# Shaping a minibinder against a bacterial Aha1-like domain

The starting design is a 91-residue helical minibinder that rests its first and third helices on the target, a bacterial Activator of Hsp90 ATPase homologue 1/2-like C-terminal domain-containing protein. Every structure and outcome here is computed, and nothing comes from a binding measurement.

Target sequence: MKNRTTVERKSERETVVTRTFNAPARIVFEAWTKPELFKKWWVPKSMGMTLVSCEMDVRTGGTYRLVFGQGMAFFGRYTEVTPHSRLVWTNEEGGDDASVTTVTFEEKEGKTLLVVSELYPSKEALDAAGGAAEALVETFQQLDELLVTLGASAGRA

Starting binder: MSLIEEAAEIIREFFKLYAKLLEGEADEEDIKELKEKAKELKKLFKELEKEEKNDEIDKVFRRAFKPQFLYLKMQENILEKLEDDDDDDDD

This is the structural model for those sequences.
């Protein structure tokens, strides 16, 4: 039985993406928080580009900066880091329309229920954001692939 | 509906269809619609680029449009793969 990614507009200002991953929360959290792992899965293969740099200071108050070729950057600040459980950060490249991302990790029966919430400051900001939530279907398949590799290694721990 | 909002909706529809394709659930009509959405978006982005020359609109448009520009590049790469799979012609 394959896990499915669901994408839902929960309110006029919030999208929610949900998927169960076949790995413990510690492993999934590492894939979201260690730059050397994050950069392997976060960029959709369909984009045809890679990160030039991936700087992440994953602690409450830390900053992150993800740079593609041609100078495109995503950056912001972690407002909450709770190990193996929760991440919250700002997407400051959006300026006045900046959203807040919340990622939660809930372990059930050796698997992780992952929920990604994107909260926008207005209905207009969400309406203009495009398919960011829908694009996660591809990257979550890439995360599945990475987790198989990490699960094989973590099985010894 | 503004051109930016129209573009955002087309991007959502495109990636919903692409998600079906990635999960092996897309039929021929879904693929046809995927290609049509990409053509619609490309046309709208050309119109939006013309409006970039207005100073105030350009500033707001760049911020709101930046994620959508990224998804436009993704759409072009996806379509190129689909055409390569279907194209037997020697060029």

Helix 1 follows the target from D127 to E138, passing over the small residues A128 and G130. Helix 3 reaches target P44, S46, M47 and M72, with binder N77 hydrogen bonding to the backbone of S46 and M47.

## The two contact helices

Regarding the target, the E5V variant is predicted to be a better binder than the running best, here the starting design. Binder E5 in helix 1 puts a negative charge near target D127, whereas valine rests against that residue without one. Relief of repulsion is the likely benefit, and V5 is carried forward.

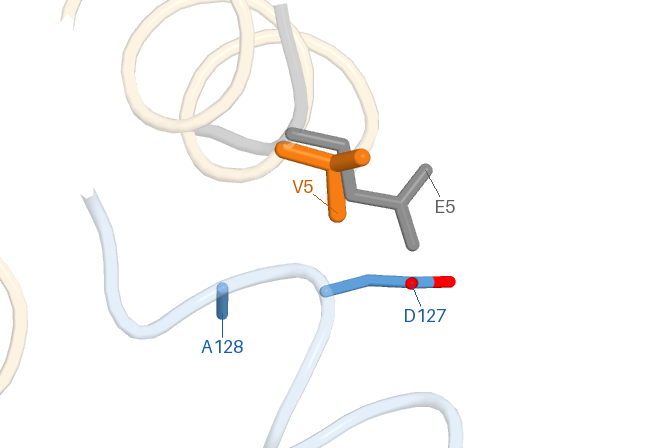
E5V beside target D127 and A128, with the old side chain in gray, the new one in orange and target residues in blue. In every panel, a dashed line is a polar contact in that particular model; the description keeps to bonds found in a majority of the models.

M74S/Q75R, both in helix 3, is computed to be unfavorable. Binder M74 lies against target P44, S46 and M47, and the short, polar serine loses that hold. Neither glutamine nor arginine at 75 makes a lasting contact. The binder also settles differently, taking its Y18 away from target E138 and its L22 from V137. Lost methionine packing is a plausible cause, though the replacements are not tested separately. Neither is kept.

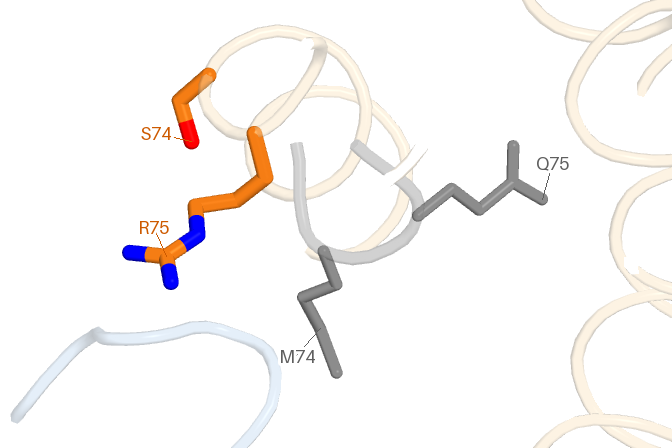
M74S/Q75R, with the old binder overlaid on the new pose and no target residue near enough to draw.

With A8G/P67M, predicted affinity rises sharply. Binder A8 in helix 1 sits against target A128, while glycine only grazes the stretch from D127 to G131. In helix 3, P67 has no stable contact, but methionine reaches target F74. Binder F61 also comes to rest on target E124 and A128, and binder K16 on E134, although V5 leaves D127.

Methionine suits an aromatic neighbor and restores the backbone NH that proline lacks, while glycine may allow a closer approach. Either could contribute, and both join the running best.

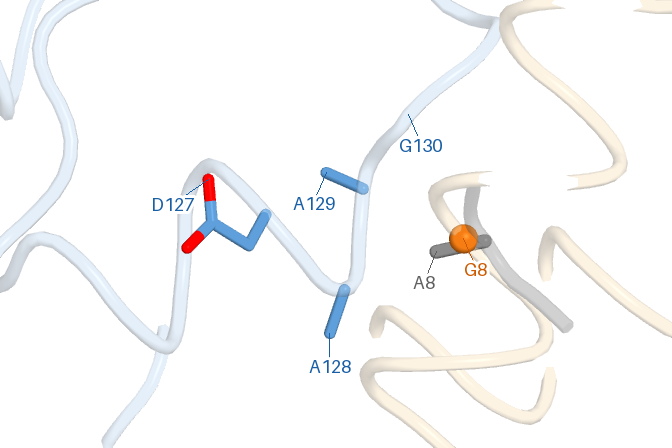
A8G with target D127, A128, A129 and G130.

## The loop before helix 3 and the middle of helix 1

Swapped into the running best, F61V is predicted to impair binding severely. The phenylalanine in this binder loop covers target E124 and A128, whereas valine just brushes E124. Binder K16 also loses target E134. Valine's branch close to the backbone may suit the loop poorly, but the contacts do not establish a cause. F61 stays.

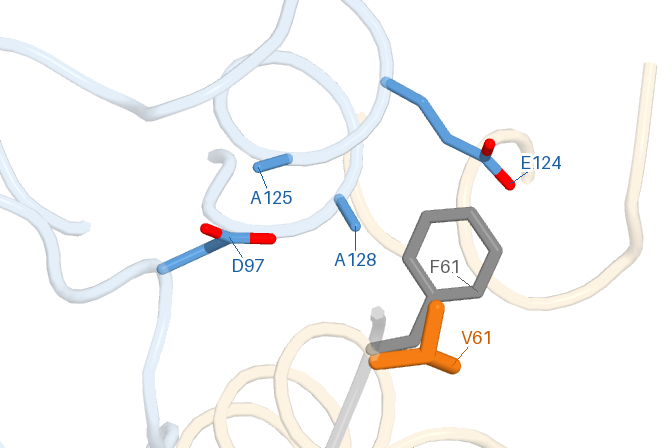
F61V with target D97, E124, A125 and A128.

For I11H/R12K/A19V, all in helix 1, the model expects binding to rise. Histidine at 11 only skims target G130, where isoleucine sat firmly. Lysine at 12 keeps arginine's contacts with target G130 and E134, though its charge lies near target R9. Valine at 19 extends alanine's contact with target V137 to include E134.

Binder F15 also gains target G131, and binder Y18 forms a hydrogen bond to E138. The helix may simply seat better, but no replacement can take the credit alone. All three are carried forward.

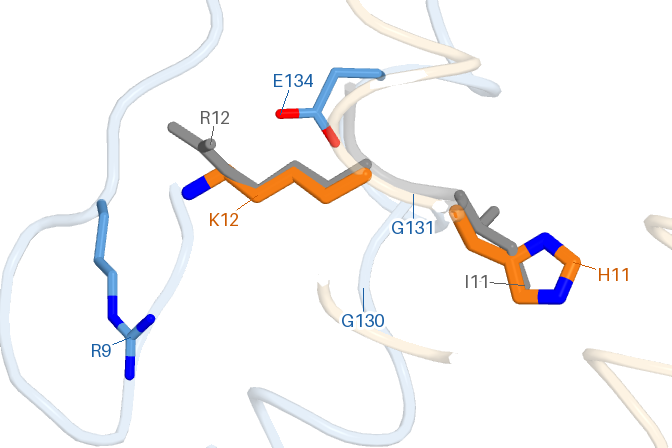
R12K and I11H with target R9, G130, G131 and E134.

## Helix 3 on the target's strands, and neighboring sites

The R63A/L70F variant is predicted to bind far worse than the running best. Binder R63, early in helix 3, lies against target N91, forms a salt bridge with E93 and makes a backbone hydrogen bond to D97. Alanine retains only a touch on E93. Binder L70 nestles among target M47, M72 and F74, and phenylalanine keeps these while adding F68.

An extra contact is therefore no guarantee of a gain. The ring may crowd the site, or alanine may leave too much surface uncovered. Both replacements are dropped.

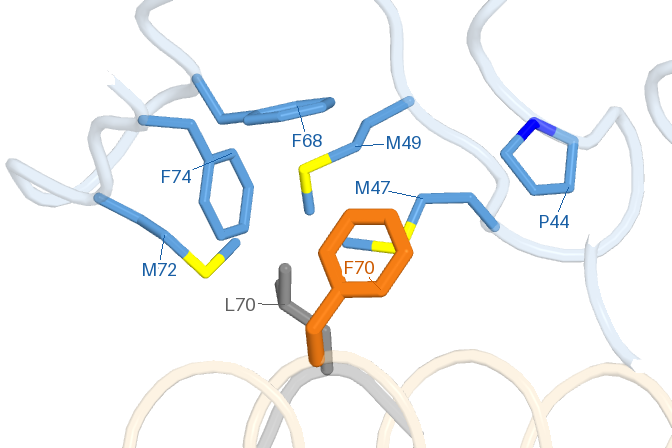
L70F among target P44, M47, M49, F68, M72 and F74.

K12R/F61G has essentially no computed effect. Arginine at binder position 12 stays on target G130 and turns lysine's contact with E134 into a salt bridge. Glycine at 61 gives up the ring's contacts, but neighboring binder V60 moves onto target E124 and A125.

Side-chain size alone thus seems unable to explain the valine result. A flexible glycine may let the loop compensate, or the salt bridge may offset a loss. The running best is unchanged.

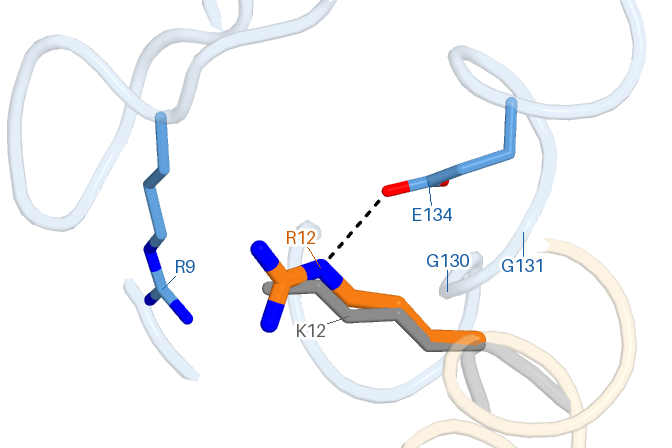
K12R with target R9, G130, G131 and E134.

With Y18R/R63T, predicted affinity stays about where it was. In helix 1, arginine replaces the tyrosine's hydrogen bond to target E138 with a salt bridge. Threonine at 63 loses the salt bridge to target E93, but touches F74 and hydrogen bonds to N91. Binder K66 now pairs with E93, which may make up the difference. Neither replacement is adopted.

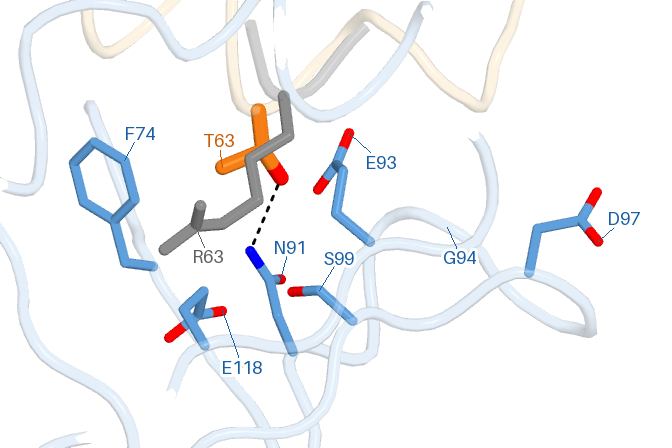
R63T with target F74, N91, E93, G94, D97, S99 and E118.

Swapping in E9Y/E25D/R63Y makes little difference to modelled binding. Binder E9 in helix 1 sits near the like-charged target D127, while tyrosine hydrogen bonds to D127 and K123. Shortening binder loop residue E25 to aspartate loses a salt bridge to target R4. Tyrosine at 63 trades arginine's polar bonds for contact with target F74 and stays against N91.

Gains and losses may cancel, and none of the three is kept. Like threonine, tyrosine suggests that position 63 can manage without a positive charge.

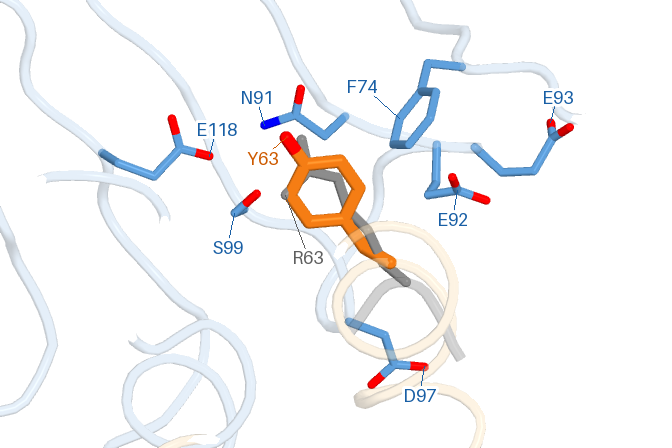
R63Y with target F74, N91, E92, E93, D97, S99 and E118.

## The acidic stretch and the methionine patch

For K16Y, the model expects binding to hold. Binder K16 in helix 1 leans on target E134, which tyrosine hardly reaches. That contact appears to contribute little, and the lysine stays.

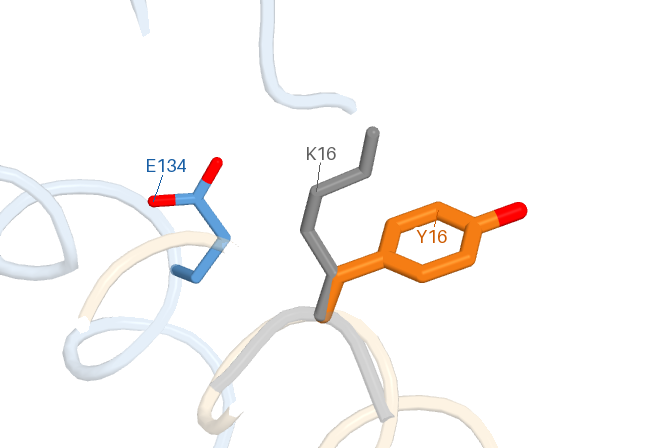
K16Y beside target E134.

The L70I variant is predicted to bind about as well as the running best. Isoleucine meets the same target residues as leucine, namely M47, M72 and F74. This greasy patch seems to accept either shape of a medium aliphatic side chain. L70 is retained.

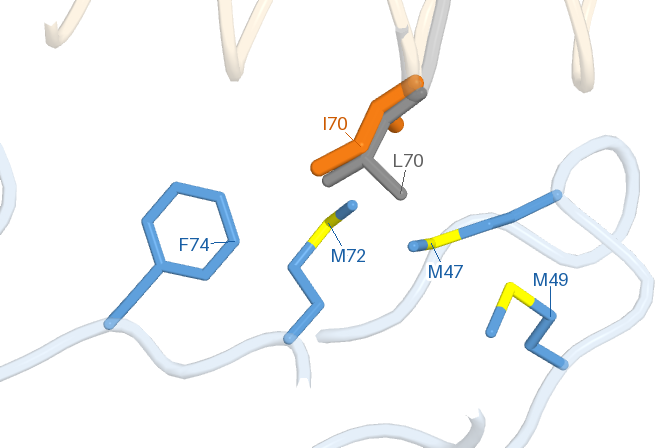
L70I among target M47, M49, M72 and F74.

E9H/Y18W/K73Y comes out neutral in the prediction. Histidine at binder position 9 rests on target D127 without glutamate's repulsion. Tryptophan at 18 preserves the hydrogen bond to target E138 and also reaches S46. In helix 3, K73 only grazes target S46 and M47, whereas tyrosine lies against M47 and M49.

Meanwhile, binder Y71 loses target G131, and binder N77 loses its hydrogen bond to the M47 backbone. The larger side chains may displace as much as they add, and they are not carried forward.

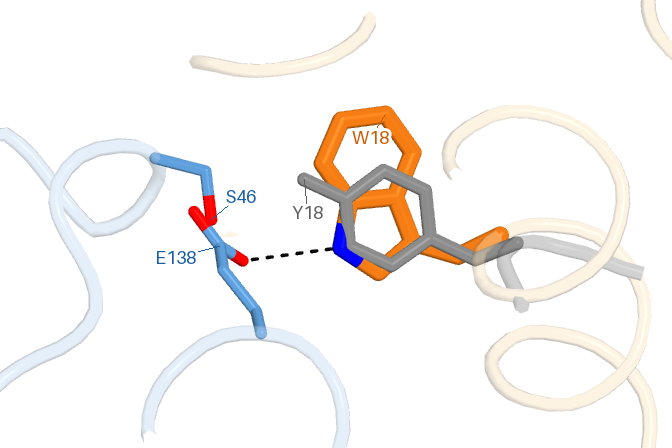
Y18W with target S46 and E138.

With L22N, expected affinity remains much the same. Binder L22 in helix 1 touches target E138, while asparagine finds no consistent partner. This peripheral contact looks dispensable, though removing it gains nothing and L22 stays.

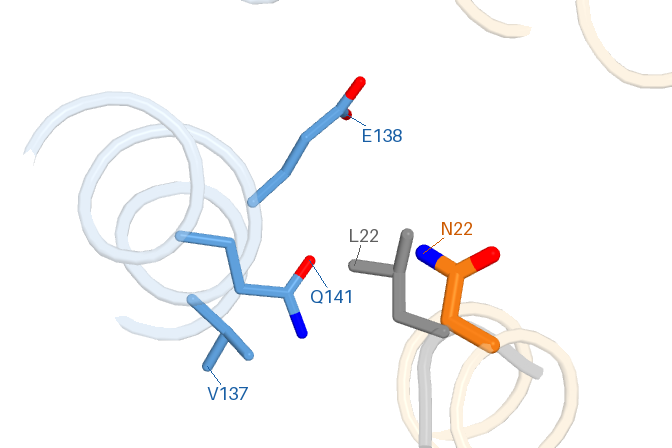
L22N near target V137, E138 and Q141.

Introduced into the running best, K16R/Y18F is not predicted to alter binding appreciably. Arginine at 16 makes slighter contact with target E134 than lysine does. Phenylalanine at 18 still lies against target E138, but lacks the hydroxyl for a hydrogen bond. That bond therefore seems optional, and neither replacement is kept.

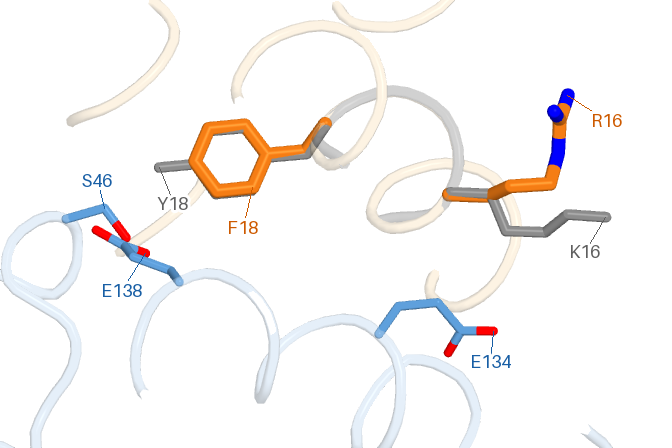
Y18F and K16R with target S46, E134 and E138.

For F61L, the model expects binding to hold. Leucine keeps the loop's contact with target E124 and touches A125 in place of A128. An aromatic ring is evidently not required. Since leucine and glycine both lack valine's beta branch, local shape remains a reasonable but unproven explanation for the difference. F61 is retained.

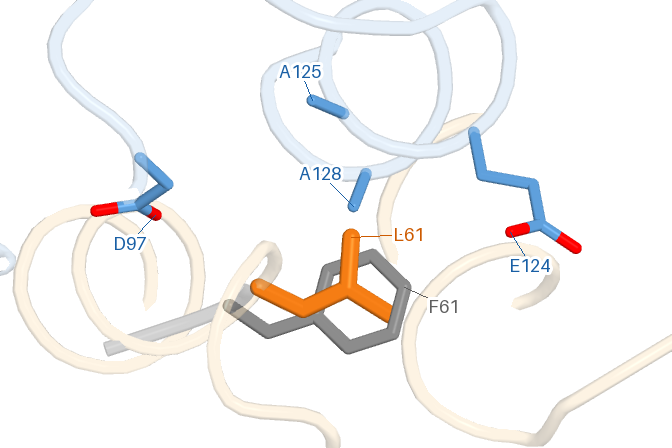
F61L with target D97, E124, A125 and A128.

## What the target wants from a binder

The best design overall carries E5V/A8G/I11H/R12K/A19V/P67M. It is predicted to bind far better than the starting design, with a confidently modelled interface.

Final binder: MSLIVEAGEIHKEFFKLYVKLLEGEADEEDIKELKEKAKELKKLFKELEKEEKNDEIDKVFRRAFKMQFLYLKMQENILEKLEDDDDDDDD

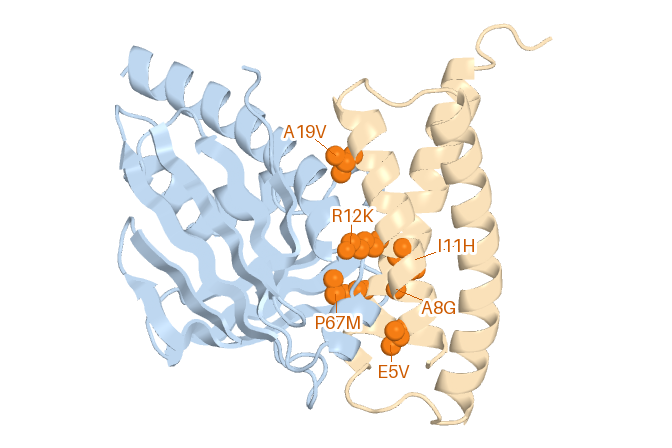
The whole final complex, with the target in pale blue, the binder in pale orange and side chains that differ from the start as orange spheres.

On helix 3, the predictions favor a hydrophobic face: binder M67 against target F74 and A132, leucine or isoleucine at 70 among target M47, M72 and F74, and binder M74 against target P44, S46 and M47. Binder Q68, Y71 and N77 add hydrogen bonds to the target backbone, though they are never varied. At 63, arginine, threonine and tyrosine all appear in designs of similar predicted strength, and each reaches target N91.

On helix 1, the predictions favor uncharged valine over glutamate at 5. They also favor G8 together with M67, and H11, K12 and V19 as a group, with binder F15 lying over target G131, E134 and A135. Positions 16, 18 and 22 are tolerant, and new polar bonds or extra bulk along this helix bring no clear gain in the combinations tried.

The loop at 61 is predicted to do equally well with phenylalanine or leucine, and accepts glycine alongside R12. The replacements to avoid, on these predictions, are F61V and the pairs M74S/Q75R and R63A/L70F.